# Designing a nanobody against a Sphingobacterium DUF4143 domain-containing protein

The target, a DUF4143 domain-containing protein from Sphingobacterium: MPSWASPYFYRTAAGAKVDLVIDAGNDKRIAIEIKRSMTPTLSKGFMNGCDDIQATHRFFVYPGYERFRLSKDVEAIPLKVMLKELSLILGI

The starting nanobody, numbered sequentially along its chain: QVQLQESGGGLVQPGGSLRLSCAASGDVDSILIMGWYRQSPGKQRELVATILIIGITNHVYSVKGRFTISRENAKNAWYLQMNSLKPEDTGVYYCHAISEDLDESWGQGTQVTVSS

All structures and effects on binding described here come from computation, not from experiment.

## CDR2 and the target's strands

The first candidate carries N58→M/D103→Q, and its interaction with the target is predicted to be essentially unaffected. In CDR2, N58 lies against target P7, Y8, F9 and L20 and hydrogen-bonds to the backbone of Y8. Methionine gives up that bond and L20, while framework V60 loses target F9. Position 103 in CDR3 makes no lasting contact either way. The starting design remains the parent, the best design so far, on which each candidate is built.

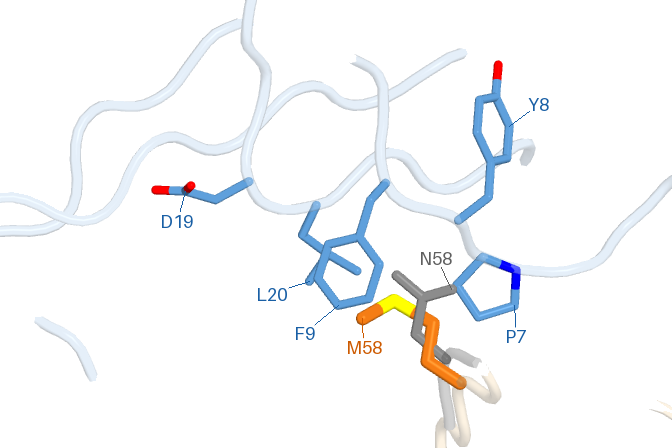
N58→M beside target P7, Y8, F9 and L20, with the old side chain gray, the new one orange and target residues blue. Here and below, any dashes link polar atoms that lie close in one sampled model; the text follows the consensus of the predictions, so the two can differ.

With I56→N, predicted binding comes out far weaker than for the parent. I56, in CDR2, sits among target M1, P7, I22, L86 and L90, all nonpolar. The asparagine variant has no reliable bound structure, plausibly because an amide sheds water here without finding hydrogen-bond partners.

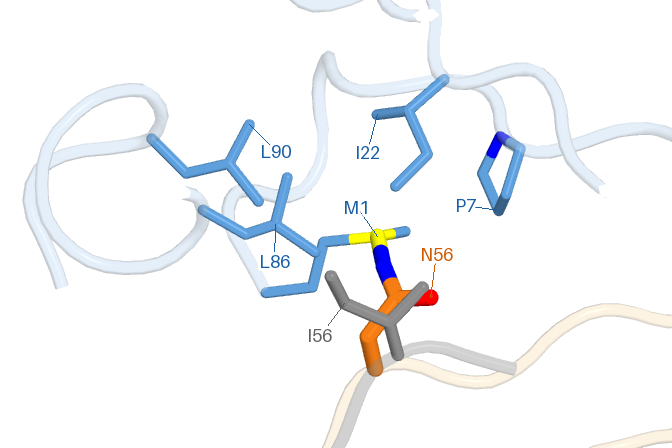
I56→N among target M1, P7, I22, L86 and L90.

I56→Y/E100→R is likely a major setback. Tyrosine may be too bulky for the hydrophobic site, and arginine replaces CDR3's salt bridge to target K80 with a like charge. The complex cannot be modelled with confidence, and either mutation could be responsible.

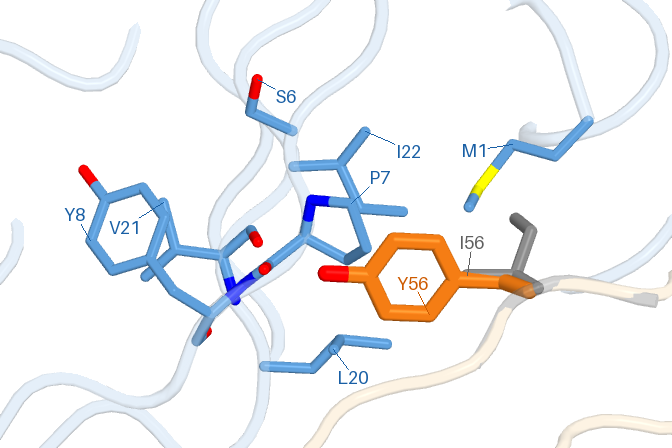
I56→Y laid onto the parent's pose, near target M1, P7, L20 and I22.

For the N58→Y variant, predicted affinity holds steady. The ring touches only target P7 and F9, the bond to Y8 disappears, and binder V60 again leaves F9. That hydrogen bond therefore seems dispensable, but extra bulk brings no gain, and the parent stays.

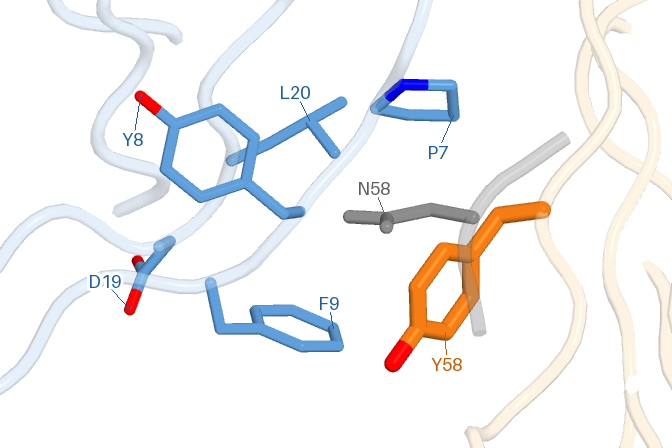
N58→Y beside target P7, Y8, F9 and L20.

Under N58→T/D101→R, interaction with the target is predicted to be favoured. The compact threonine rests on target Y8, F9 and L20 without asparagine's hydrogen bond. In CDR3, D101 only grazed target P63, whereas arginine bonds to the backbone of P63 and G64 and leans on Y65. This candidate alone cannot divide the credit, and both mutations pass into the new parent.

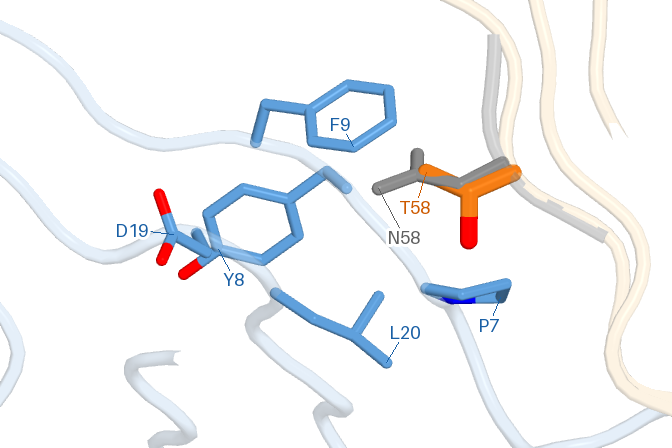
N58→T beside target P7, Y8, F9 and L20.

## CDR2 and CDR3 along the target's helix and loops

With L52→R/I54→L/R101→K/L102→T, modelled binding comes out much weaker. In the parent, CDR2's L52 and I54 cover L83 on the target helix, and CDR3's L102 nestles among target I34, R36, V61, Y62, P63 and L79. No dependable complex emerges. Charge at 52 and polarity at 102 may suit these greasy surfaces poorly, but none of the four mutations is isolated.

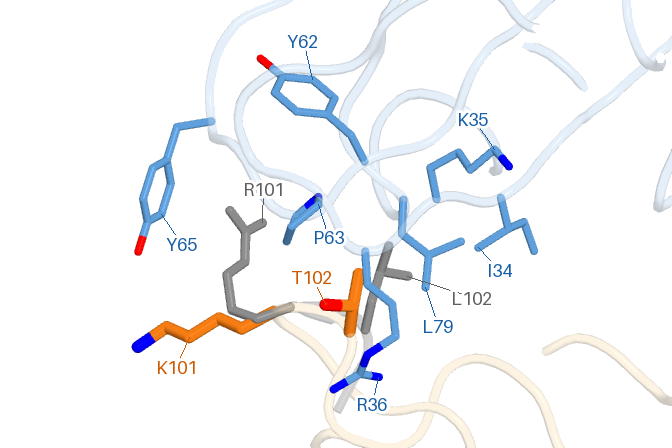
L102→T and R101→K laid onto the parent's pose, near target I34, R36, Y62, P63, Y65 and L79.

I53→L/L102→F is likely a setback. In CDR2, leucine settles against target L83, which I53 only brushed. F102 keeps leucine's neighbours but loses its backbone hydrogen bond to target R36. Binder I54 gains target I92 and binder R101 bonds to Y65, yet framework L47 and V60 both leave target F9. The larger ring may shift the whole nanobody.

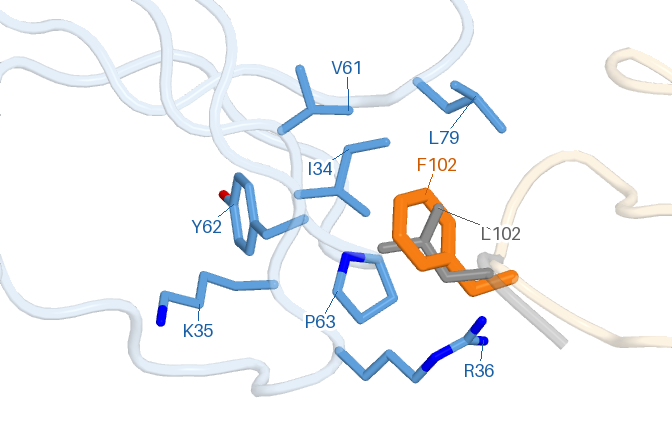
L102→F among target I34, R36, V61, Y62, P63 and L79.

For I53→T/E100→R, predicted affinity falls steeply, with no convincing bound arrangement. I53 contributes little direct contact, while E100 both lies against target K80 and pairs with its charge. Both candidates containing R100 fare badly, consistent with repulsion from that lysine, although neither tests it alone.

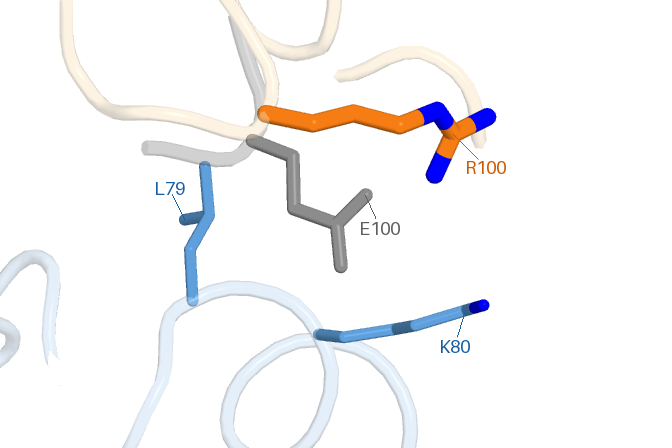
E100→R near target L79 and K80.

Under the reversion R101→D, the modelled interaction is about unchanged. Arginine's bonds to the target backbone and its contact with Y65 give way to a glancing touch on P63. The earlier gain therefore probably owes more to T58, despite arginine's visible hydrogen bonds. The parent keeps R101.

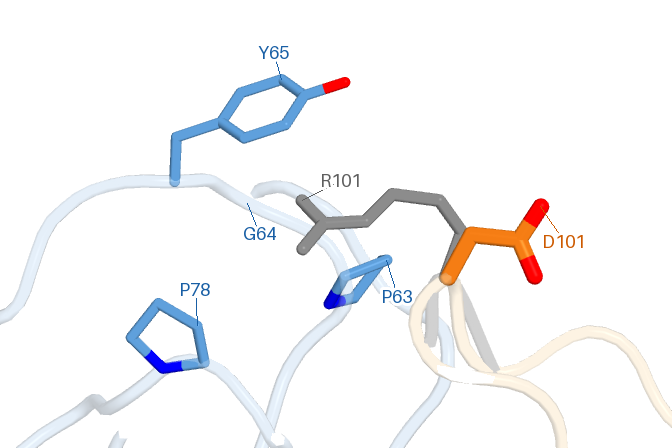
R101→D near target P63, G64 and Y65.

With I53→W/I54→R, predicted binding comes out far below the parent's, and the nanobody's placement is uncertain. I54 had covered target L83 and L86, with I53 at the margin. A charged group over these leucines, or a bulky indole next door, could disrupt CDR2's fit against the helix.

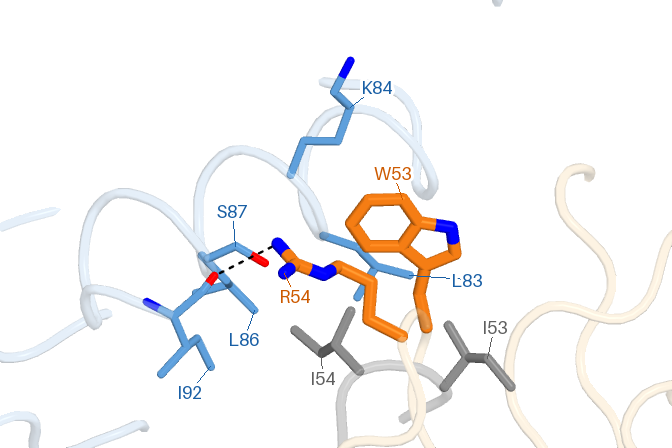
I54→R and I53→W near target L83, K84, L86, S87 and I92.

T58→S/H59→D/D103→Y/E104→S is likely a large step backward. S58 touches only target P7, giving up Y8, F9 and L20, and neighbouring D59 loses histidine's faint contact with F9. In CDR3, Y103 finds no steady partner, and S104 forfeits glutamate's salt bridge to target R36. Binder R101 gains a bond to target Y65, but losses in two separate regions presumably outweigh it.

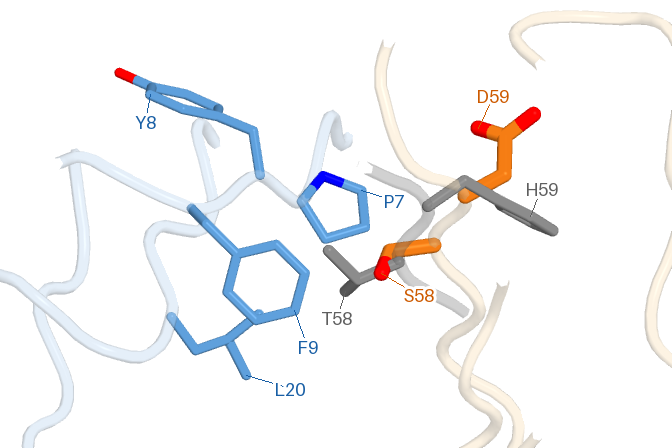
T58→S and H59→D near target P7, Y8, F9 and L20.

For I56→Y/R101→T/L102→I/E104→G, computed affinity declines sharply. No trustworthy structure shows the new contacts. The mutations disturb two hydrophobic anchors, 56 and 102, and remove the side chains that bond to target P63, G64 and R36. Y56 recurs from an earlier poor candidate, but the blame cannot be assigned.

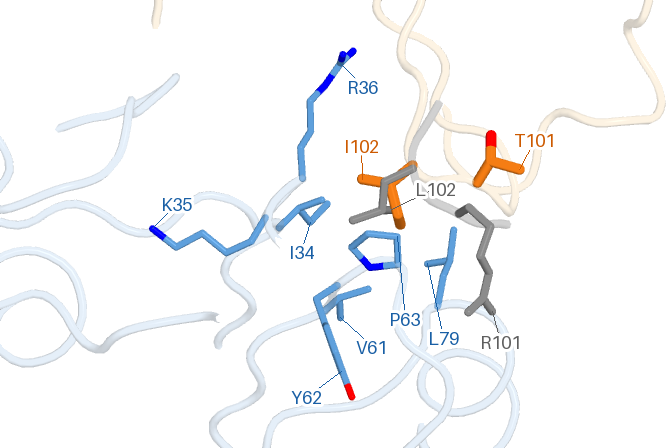
L102→I and R101→T near target I34, R36, V61, Y62, P63 and L79.

Under L32→I/E100→D, interaction with the target is predicted to be strongly disfavoured. L32, in CDR1, lies across target L79, K80 and L83, and E100 pairs with the same K80. Both substitutions preserve chemical character, yet no credible complex forms in the model. Altered branching or shorter reach may be enough to spoil the fit.

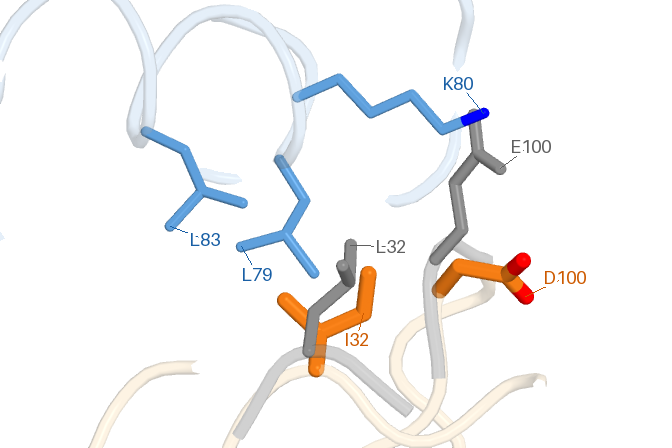
L32→I and E100→D near target L79, K80 and L83.

## CDR2 near the target's N-terminus

With T57→P, predicted binding comes out stronger, and this candidate becomes the parent. Both residues merely skim target M1 and P7, so contacts do not explain the gain. Proline restricts the backbone and may hold its neighbours, I56 and T58, in a useful shape.

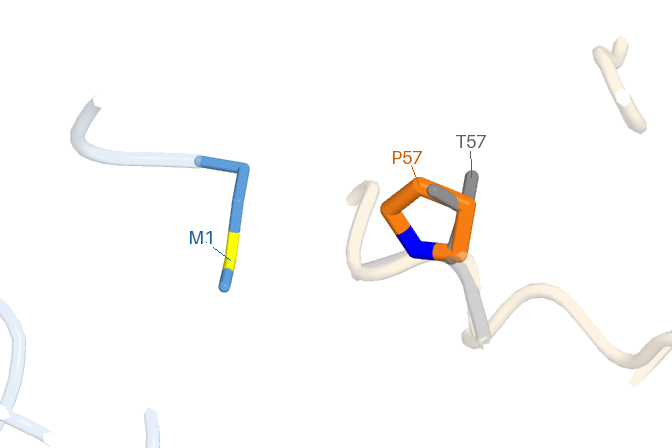
T57→P near target M1.

T58→I is likely a setback. Isoleucine meets the same target residues as threonine does in this parent: P7, Y8, F9 and L20. The contacts offer no explanation, though the smaller size or the hydroxyl of threonine may suit this strand surface better.

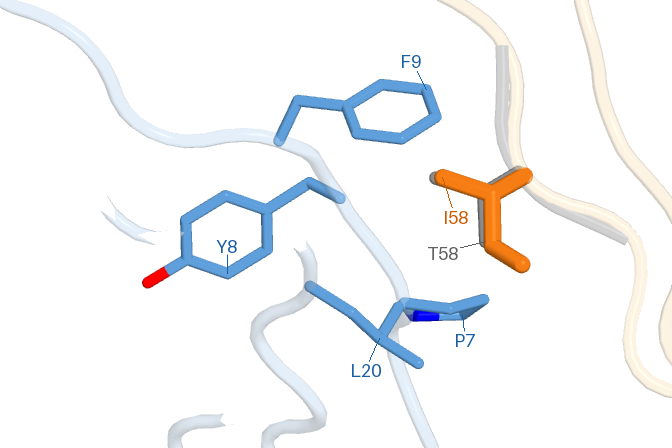
T58→I beside target P7, Y8, F9 and L20.

For I56→M/T58→D, modelled affinity drops heavily, and the binding mode is unresolved. I56 had engaged target M1, P7, I22, L86, L90 and I92. Flexible methionine may fill that site less well, while aspartate brings a charge to the largely nonpolar surroundings of position 58. Their effects cannot be separated.

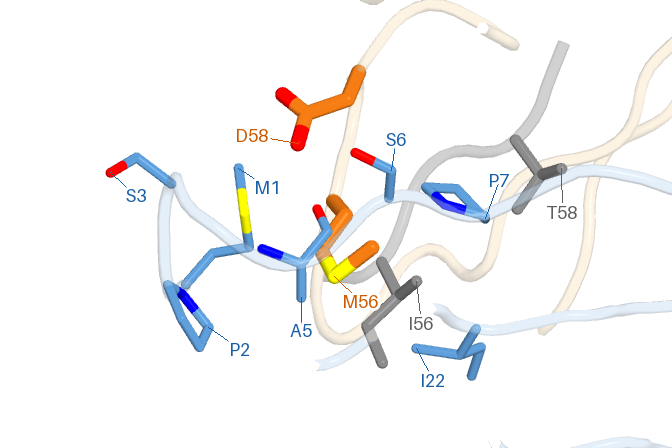
I56→M and T58→D near target M1, P2, S6, P7 and I22.

## CDR1 and CDR3

Under D29→S/S99→A/E100→D/L102→V, interaction with the target is predicted to be favoured, and all four mutations are kept. Position 29 in CDR1 still has no steady contact, and position 99 in CDR3 still grazes target L79. D100 preserves the salt bridge to target K80. V102 touches target I34, R36, Y62 and P63, giving up V61, L79 and the backbone bond to R36, while binder R101 now also rests on P63.

A smaller residue at 102 may let the loop sit closer, but no single mutation can claim the gain. Because D100 is tolerated here, L32→I becomes the likelier cause of that earlier pair's poor showing.

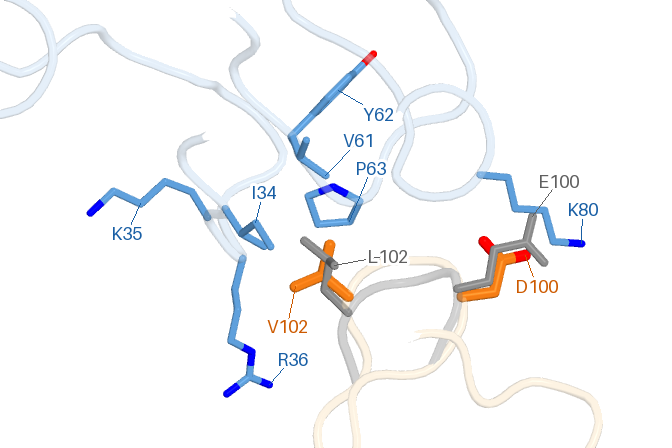
L102→V and E100→D near target I34, R36, Y62, P63 and K80.

## What the target wants

The best design carries D29→S/T57→P/N58→T/S99→A/E100→D/D101→R/L102→V. It has a confidently modelled interface and is predicted to bind far better than the starting nanobody.

Its sequence: QVQLQESGGGLVQPGGSLRLSCAASGDVSSILIMGWYRQSPGKQRELVATILIIGIPTHVYSVKGRFTISRENAKNAWYLQMNSLKPEDTGVYYCHAIADRVDESWGQGTQVTVSS

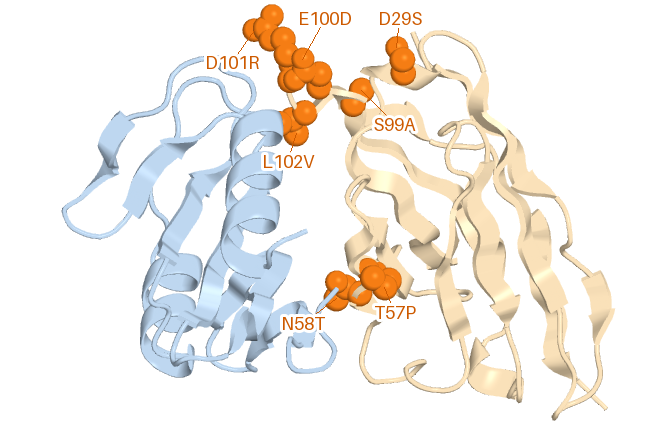
The whole final complex, with the target pale blue, the binder pale orange and side chains that differ from the start as orange spheres.

The predictions favour a hydrophobic core of well-fitted, modestly sized side chains. Binder I56 has the clearest support, sitting among target M1, P7, I22, L86, L90 and I92. Binder L32, I33, L52 and I54 cover the target helix around L79 and L83, while L47, T50 and V60 surround target F9. Proline is preferred at binder position 57 and threonine at 58, and a small aliphatic residue at 102 suits the site beside target I34, Y62 and P63.

Around this core, the predictions favour acidic residues at binder positions 100 and 104, facing target K80 and R36. Binder R101 makes hydrogen bonds but appears optional. The mutations to avoid most clearly are asparagine at 56 and isoleucine at 58. On evidence from combined mutations only, the predictions also argue against positive charge at 100, charged residues at 52, 54 or 58, aromatic bulk at 56 or 102, and isoleucine at 32.